The target is a RelE/ParE family toxin from a toxin-antitoxin system of Campylobacter ureolyticus.

Target sequence: MIIYSSRFYKELENITAFILKDSQQRALKFSDELFLKIENIPNHPLAYPEYKDNEFIRKLIYKKYVIPFEILKDDIYILGIFKNNLWSK

Starting nanobody, numbered sequentially along the chain: QVQLQESGGGLVQAGGSLRLSCAASGTFFISLSMGWYRQAPGKEREFVAAIIIGDFKLYADSVKGRFTISRDNAKNTVYLQMNSLKPEDTAVYYCAVYEITLGTGGLEYYWGQGTQVTVSS

The predicted pose of the binder on its target:
Amino acid sequence: MIIYSSRFYKELENITAFILKDSQQRALKFSDELFLKIENIPNHPLAYPEYKDNEFIRKLIYKKYVIPFEILKDDIYILGIFKNNLWSK
Amino acid sequence: QVQLQESGGGLVQAGGSLRLSCAASGTFFISLSMGWYRQAPGKEREFVAAIIIGDFKLYADSVKGRFTISRDNAKNTVYLQMNSLKPEDTAVYYCAVYEITLGTGGLEYYWGQGTQVTVSS
């Protein structure tokens, strides 16, 4: 099961609000493609690279954005979304 | 192939509320991504709100805090709750369903017929 953190939603809201100022079409496409890629994580969760030195956090990369996540039993916890080098747990 | 039926428009005083509904039918393109656009006379159609996979919602700046989009997946119906209405909200409101074409990443829109919202001062 995929569980989205409140931090992820807040960060995504900020990103999409920025894109929306330029193009609603790009904001919608970005959001749909992102969620489709996240929904694919459970198919092969261990195929995703580890985030930095943390063996418990993996990452999905979509365009310029990094989406850290962790696997807890049968659940995938989506921790956030950010451009390179600015995320800390 | 997708049929969209909007309802709930009408005439309302400034400060009032309306709730728009959009029922989607058809089997090929009922997606998790639906939205609302509006068009005032002589103006371009503009984005209002959308609801996508994971119940994530996007709002135009002009309606944030006043409008709420929601969805009943069992009925393939999306709703737009419009509160604190202003005369500048007067427009034809269009429901839209959109999908991403696999492989190309293209975005295809399917539009309803529109429902008139008129806000009097």

All structures and binding effects here come from computed models of the complex, not from measurements.

The first candidate changes four CDR2 residues: Ile52Tyr, Ile53Leu, Gly54Tyr and Phe56His. Both isoleucines touch the target's Phe35, the Gly54 backbone hydrogen-bonds to its Tyr9, and Phe56 nestles among its Tyr9, Leu12, Glu13, Thr16 and Phe35. Predicted affinity falls sharply. No reliable pose emerges, and no single change can be blamed.

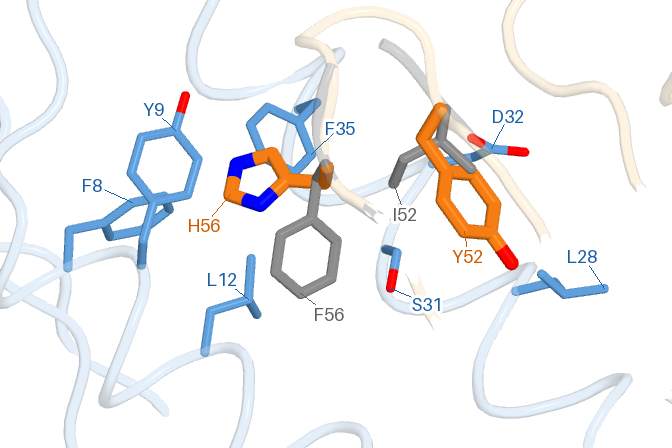
Phe56His and Ile52Tyr overlaid on the parent pose near target Tyr9 and Phe35, with old side chains gray, new ones orange and target residues blue. Here and below, any dashes link polar atoms that lie close in one sampled model; the text follows the consensus of the predictions, so the two can differ.

Next come Ser33Ala, Ala50Leu, Phe56Leu and Leu107Ile. Ser33 hydrogen-bonds to the target's Asp32, Ala50 grazes its Leu28, Phe56 sits by its Tyr9, and Leu107 meets its Gln25. This is expected to be a much weaker binder. Its placement is uncertain, though losing both a hydroxyl and an aromatic ring is plausibly costly.

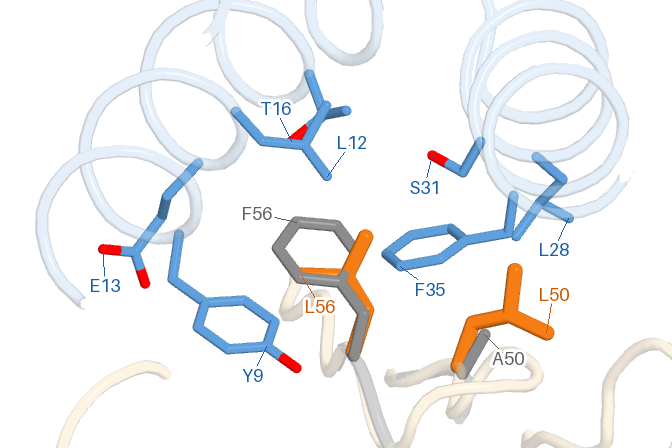
Phe56Leu and Ala50Leu overlaid on the parent pose near target Tyr9, Leu28 and Phe35.

Ile52Asn, Ile53Tyr, Ile100Leu and Tyr109Ile arrive together. Ile52 and Ile53 share the target's Phe35, while in CDR3 Ile100 lies against its Lys29, Asp32 and Glu33, and Tyr109 brushes its Gln25 and Leu28. Predicted affinity hardly moves, so the starting design remains the parent sequence. Asn52 and Leu100 keep some of those contacts, Tyr53 and Ile109 hold none steadily, and Phe56 picks up target Ser31, perhaps compensating.

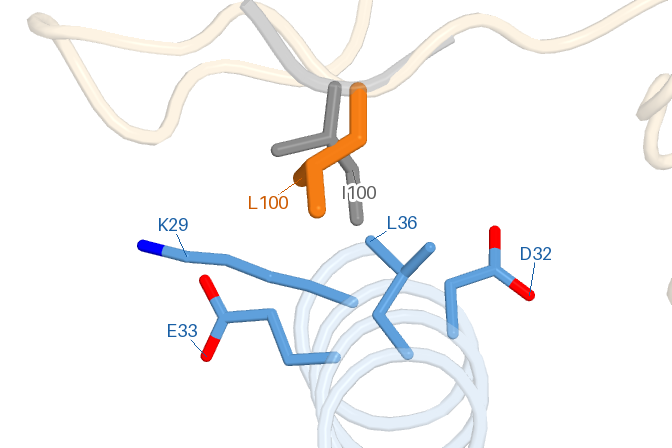
Ile100Leu beside target Lys29, Asp32, Glu33 and Leu36.

Another candidate combines Ser33Tyr, Leu58Tyr, Gly105Ser and Tyr109Thr. Ser33 bonds to target Asp32, Leu58 rests on target Thr16 and Ala27, the Gly105 backbone bonds to target Lys29, and Tyr109 is peripheral. The set is computed to be strongly unfavorable. With no dependable pose, crowding by the new tyrosines is only a guess.

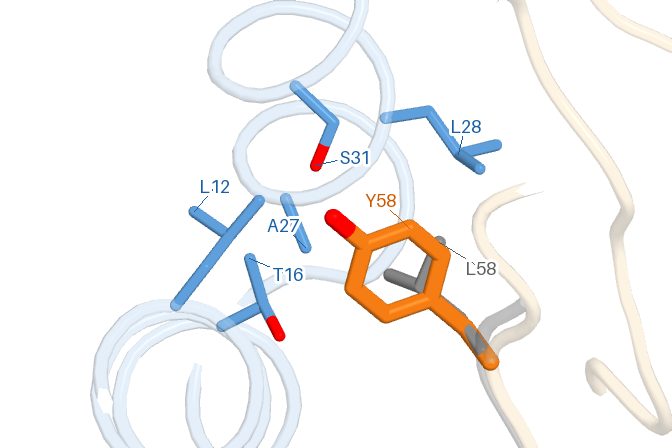
Leu58Tyr overlaid on the parent pose near target Thr16, Ala27 and Ser31.

Phe56Leu and Leu107Gln replace the ring beside target Tyr9 and Phe35 and the leucine on target Gln25. Together they are predicted to weaken binding greatly. The complex cannot be modelled with confidence; leucine may be unable to cover the surface that the flat ring does.

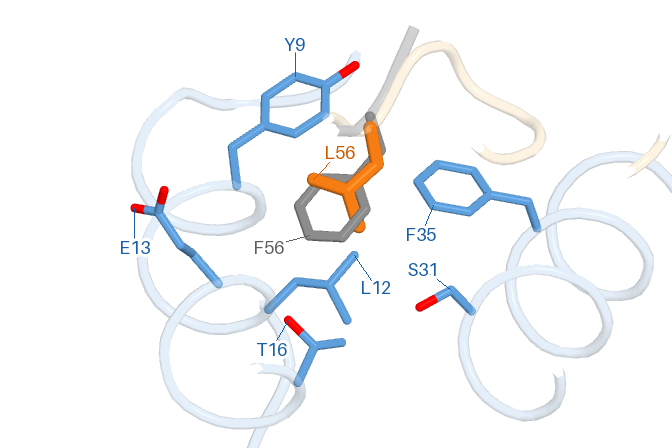
Phe56Leu overlaid on the parent pose among target Tyr9, Leu12, Thr16 and Phe35.

Leu58Tyr, Ile100Phe, Gly105Arg and Leu107Phe alter the contact with target Thr16 and Ala27, along with CDR3 contacts running from target Gln25 to Glu33. Predicted affinity drops steeply. No trustworthy pose results, but every change adds bulk, which these helical surfaces may not accommodate.

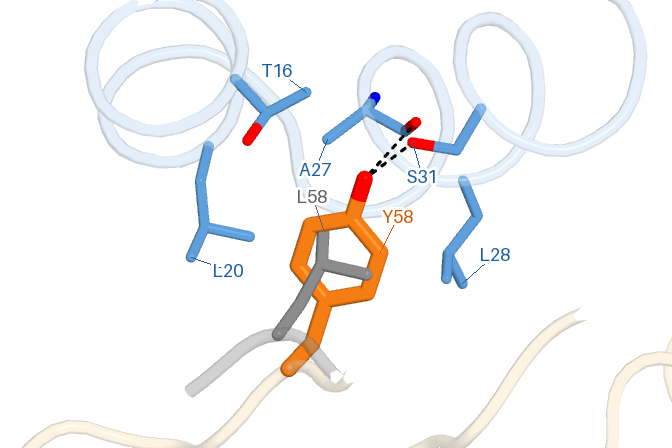
Leu58Tyr with target Thr16, Leu20, Ala27, Leu28 and Ser31.

Ile53His is paired with Glu99Arg. Ile53 touches the target's Phe35 and Leu36, whereas Glu99 has no lasting partner. The pair is predicted to strengthen binding and is carried forward. His53 keeps Phe35 and hydrogen-bonds to target Glu39, Arg99 just reaches target Asp32, and Leu107 gains target Lys29. Both changes plausibly suit this acidic stretch, one adding a hydrogen bond donor and the other reversing a negative charge, so neither gets sole credit.

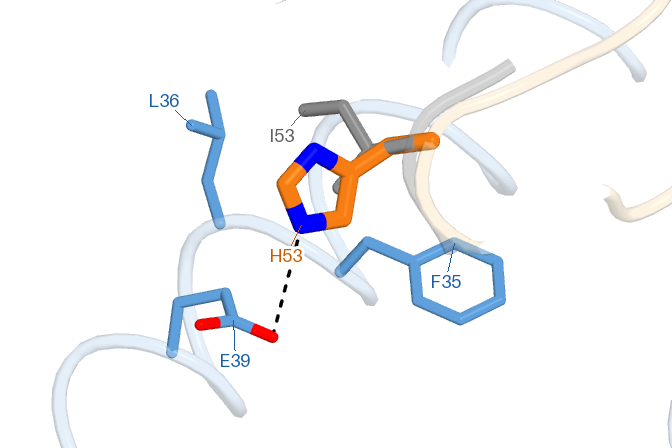
Ile53His beside target Phe35, Leu36 and Glu39.

Leu58Tyr now appears alone, replacing the leucine on target Thr16 and Ala27. The change is computed to be unfavorable. The tyrosine actually touches more of the target, adding its Leu20, Leu28 and Ser31 and hydrogen-bonding to Ser31 and the Ala27 backbone. However, Phe47 loses target Leu20 and Leu107 loses target Lys29, suggesting that fitting the ring disturbs packing elsewhere.

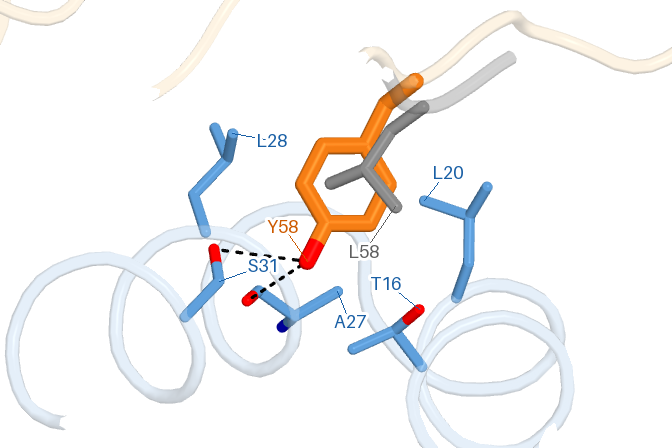
Leu58Tyr among target Thr16, Leu20, Ala27, Leu28 and Ser31.

The next set is Ile52Phe, Phe56Tyr, Leu58Phe and Tyr109Val. The original CDR2 residues cover the target around its Thr16, Ser31 and Phe35, and Tyr109 skims its Gln25 and Leu28. A far weaker binder is expected. There is no convincing pose to inspect, though three enlarged neighbors could compete for space.

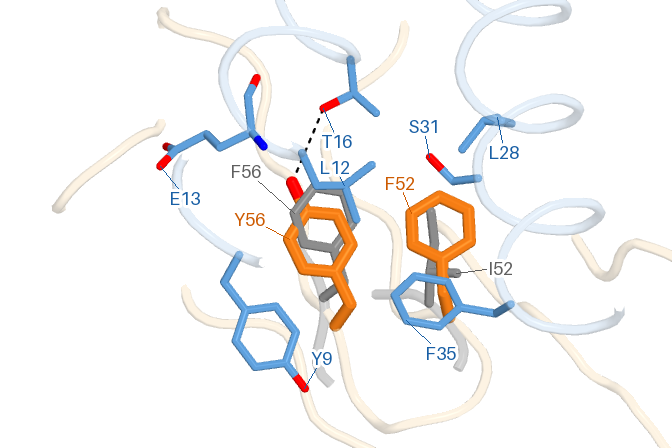
Phe56Tyr and Ile52Phe near target Tyr9, Thr16, Ser31 and Phe35.

Tyr98Trp changes a CDR3 residue that leans on target Leu28. Predicted affinity rises, and this becomes the parent sequence. Trp98 retains Leu28 and hydrogen-bonds to target Asp32, which Ile52 now touches too. The indole seems to serve both neighbors, offering a nonpolar face to the leucine and an NH to the carboxylate.

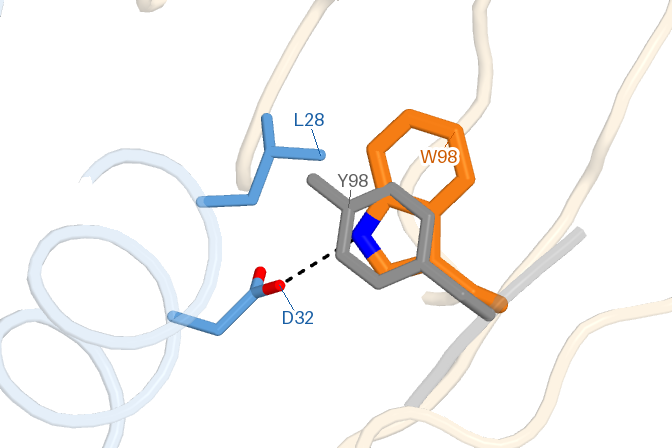
Tyr98Trp with target Leu28 and Asp32.

Gly103Ala adds a methyl group at a CDR3 position with no stable target contact. Predicted binding is essentially unchanged, and the glycine stays. Ala103 finds no partner either, which probably explains the indifference, although Ile100 gains target Leu36.

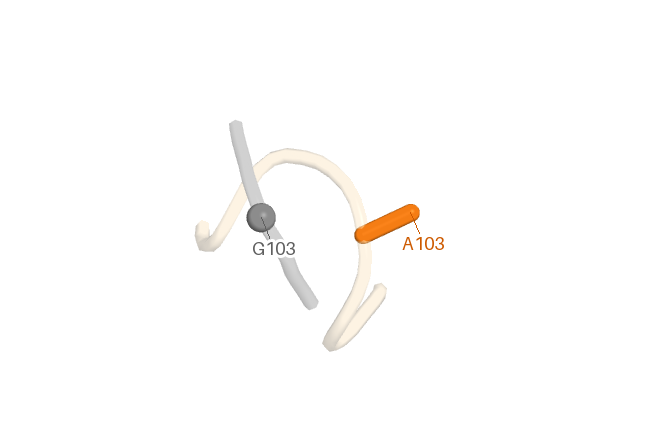
Gly103Ala, with no target residue near enough to draw.

Trp98Phe and Ile100Lys replace the indole on target Leu28 and Asp32 and the isoleucine across target Lys29, Asp32 and Glu33. This candidate is expected to be a weaker binder. Phe98 keeps Leu28 but cannot donate the hydrogen bond, and Lys100 holds only Glu33, now with a salt bridge. That charge pair apparently does not repay the losses.

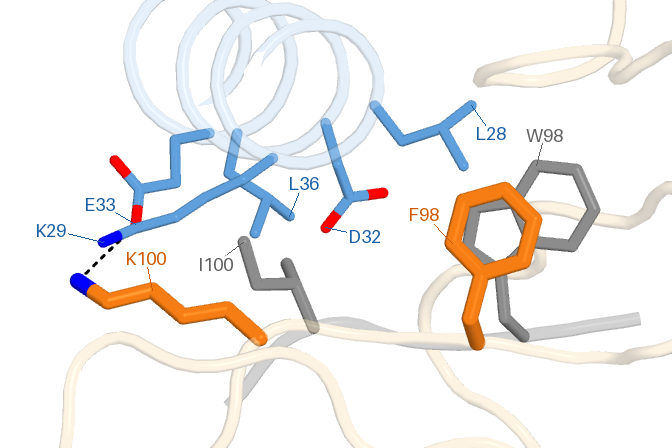
Ile100Lys and Trp98Phe near target Leu28, Lys29, Asp32 and Glu33.

Ser33Asn and Phe56Tyr come with two reversions, His53Ile and Trp98Tyr. In the parent sequence, Ser33 and Trp98 bond to target Asp32, His53 bonds to target Glu39, and Phe56 occupies the patch around target Leu12. Predicted affinity falls a long way. Asn33 and Tyr98 still bond to Asp32, and Tyr56 adds bonds to the target's Thr16 and its Leu12 and Glu13 backbone. Gone are the Glu39 bond, the salt bridge from binder Asp61 to target Lys21, and the contact of Ile100 with target Glu33. These losses may contribute, as may the cost of burying a hydroxyl.

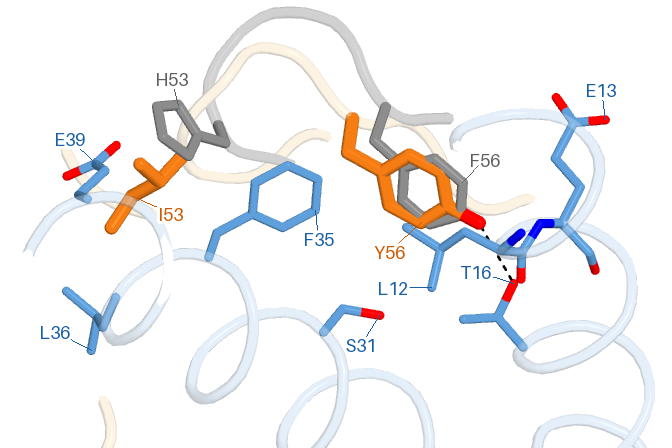
Phe56Tyr and His53Ile near target Leu12, Glu13, Thr16, Phe35 and Glu39.

Tyr59Asn shrinks a CDR2 residue that only grazes target Leu20. The change is computed to be neutral and is not kept. Asn59 makes the same faint contact, so the ring likely adds little to the interface.

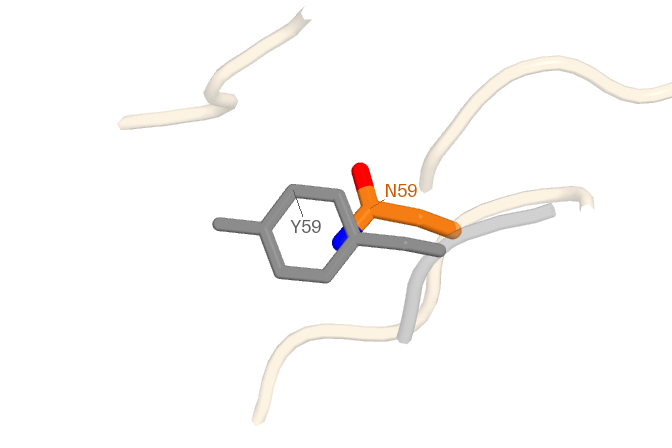
Tyr59Asn, with no target residue within drawing range.

Ser31Asn, Ile52Asn, Gly54Ala and Ile100Leu follow. The binder's Ser31 and Gly54 have no steady contacts at this stage, Ile52 touches target Ser31, Asp32 and Phe35, and Ile100 spans target Lys29, Asp32 and Glu33. The combination is predicted to strengthen binding, and all four changes enter the parent sequence. Ala54 meets Phe35 and bonds through its backbone to target Tyr9, while Leu100 preserves the isoleucine's contacts. Asn31 stays unengaged, Asn52 touches only lightly, and His53 leaves Phe35. The alanine is a tempting explanation, but it is never tested alone.

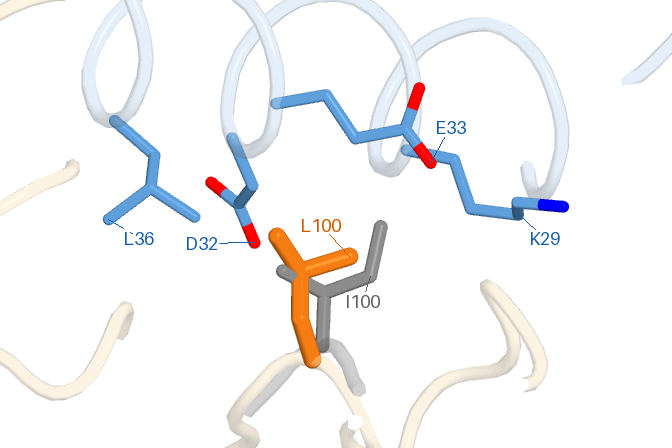
Ile100Leu against target Lys29, Asp32, Glu33 and Leu36.

Ala54Pro and Gly106Tyr change the alanine at target Tyr9 and Phe35 and a glycine that brushes target Lys29. Predicted affinity declines. Pro54 touches target Tyr4 and Phe35, Tyr106 finds no steady partner, and Leu102 gains target Leu36. The Tyr9 bond disappears and His53 lets go of target Glu39, possibly because proline lacks a backbone NH and constrains the loop.

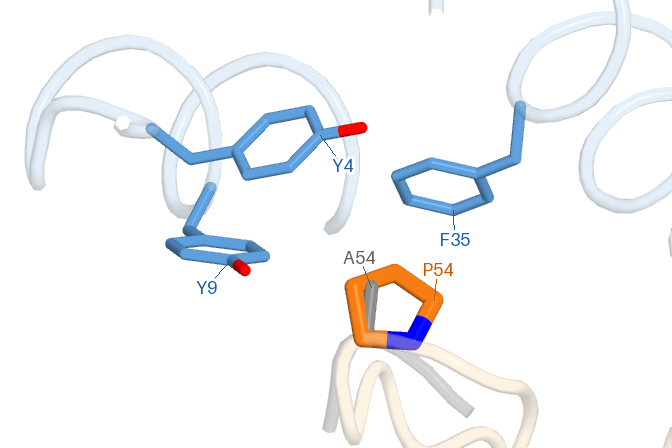
Ala54Pro beside target Tyr4, Tyr9 and Phe35.

His53Leu and Leu58Phe replace the histidine bonded to target Glu39 and the leucine on target Thr16 and Leu20. The pair is computed to be unfavorable. Leu53 shifts to target Leu36, Phe58 spreads over target Thr16, Ala27, Leu28 and Ser31, and Asn52 bonds to that serine. Meanwhile Phe56 loses the serine and Ala54 loses its bond to target Tyr9. A ring at 58 may again unsettle its neighbors, compounded by the missing Glu39 bond.

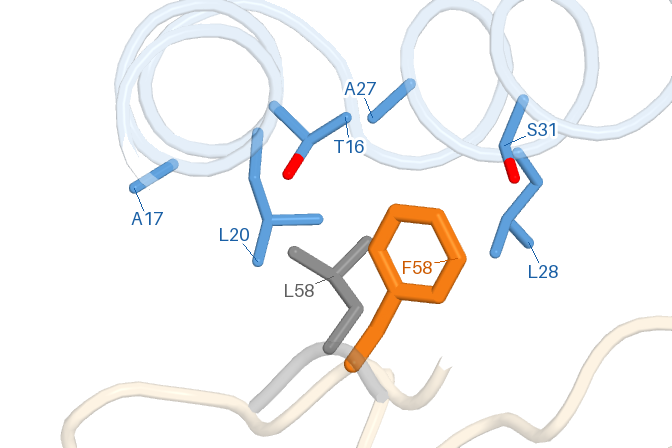
Leu58Phe among target Thr16, Leu20, Ala27, Leu28 and Ser31.

Phe56Asn, on its own, swaps out the ring contacting target Tyr9, Leu12, Glu13, Thr16, Ser31 and Phe35. It is predicted to weaken binding severely. No reliable pose remains, suggesting that this ring anchors the interface and a small polar amide cannot stand in for it.

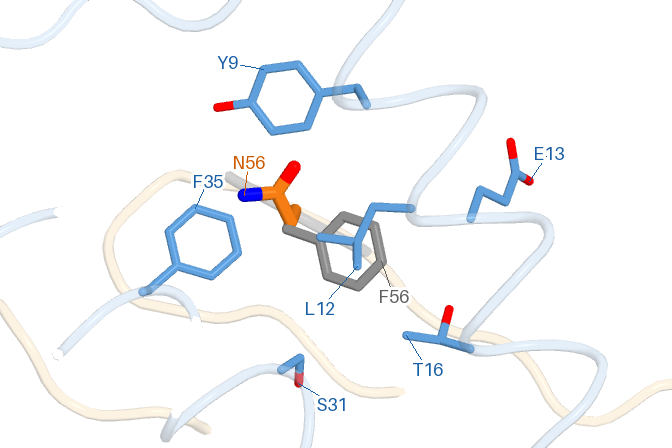
Phe56Asn overlaid on the parent pose among target Tyr9, Leu12, Thr16 and Phe35.

Leu100Lys puts a positive charge where leucine lies across target Lys29, Asp32 and Glu33. Predicted affinity falls. Despite the nearby acids, Lys100 makes no lasting contact. Nonpolar packing seems to matter more here than charge, and the target's Lys29 may repel another lysine.

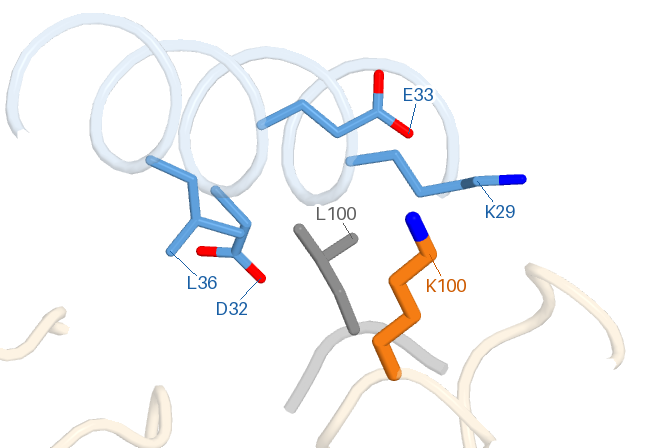
Leu100Lys near target Lys29, Asp32, Glu33 and Leu36.

The best design overall carries Ser31Asn, Ile52Asn, Ile53His, Gly54Ala, Tyr98Trp, Glu99Arg and Ile100Leu, and is expected to be a much stronger binder than the starting nanobody, with a confidently modelled interface.

Final sequence: QVQLQESGGGLVQAGGSLRLSCAASGTFFINLSMGWYRQAPGKEREFVAAINHADFKLYADSVKGRFTISRDNAKNTVYLQMNSLKPEDTAVYYCAVWRLTLGTGGLEYYWGQGTQVTVSS

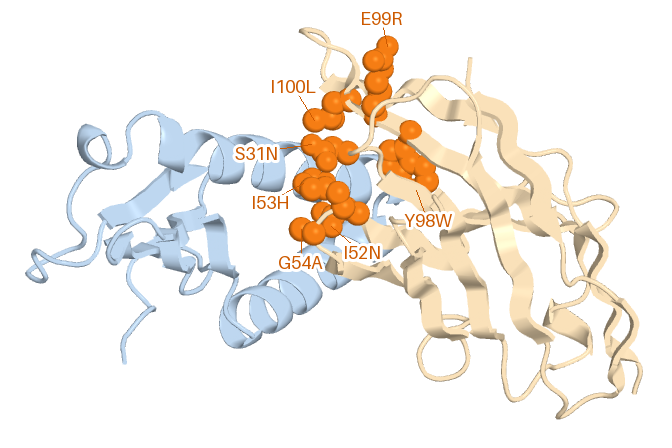
The final complex, with the target pale blue, the binder pale orange and side chains that differ from the start as orange spheres.

For this target, the predictions favor a nonpolar core with well-placed hydrogen bonds around it. Binder Phe56 is central, sitting among target Tyr9, Leu12, Thr16 and Phe35, and every candidate that replaces it has far lower predicted affinity. The models also prefer tryptophan at 98 for target Leu28 and Asp32, leucine at 58 for target Thr16 and Leu20, and leucine or isoleucine at 100. Histidine at 53, bonding to target Glu39, and alanine at 54, bonding to target Tyr9, belong to favorable combinations, though neither is isolated.

Around these, the best model keeps Ser33 bonded to target Asp32, the Gly105 backbone bonded to target Lys29, and Leu107 against target Leu28 and Lys29. The framework helps too, with Tyr37 and Phe47 at target Gln24 and Asp61 paired with target Lys21. The predictions argue against aromatic rings at 58, lysine at 100 and, less certainly, proline at 54. Extra contacts at one position are worth little if they displace those the rest of the binder already makes.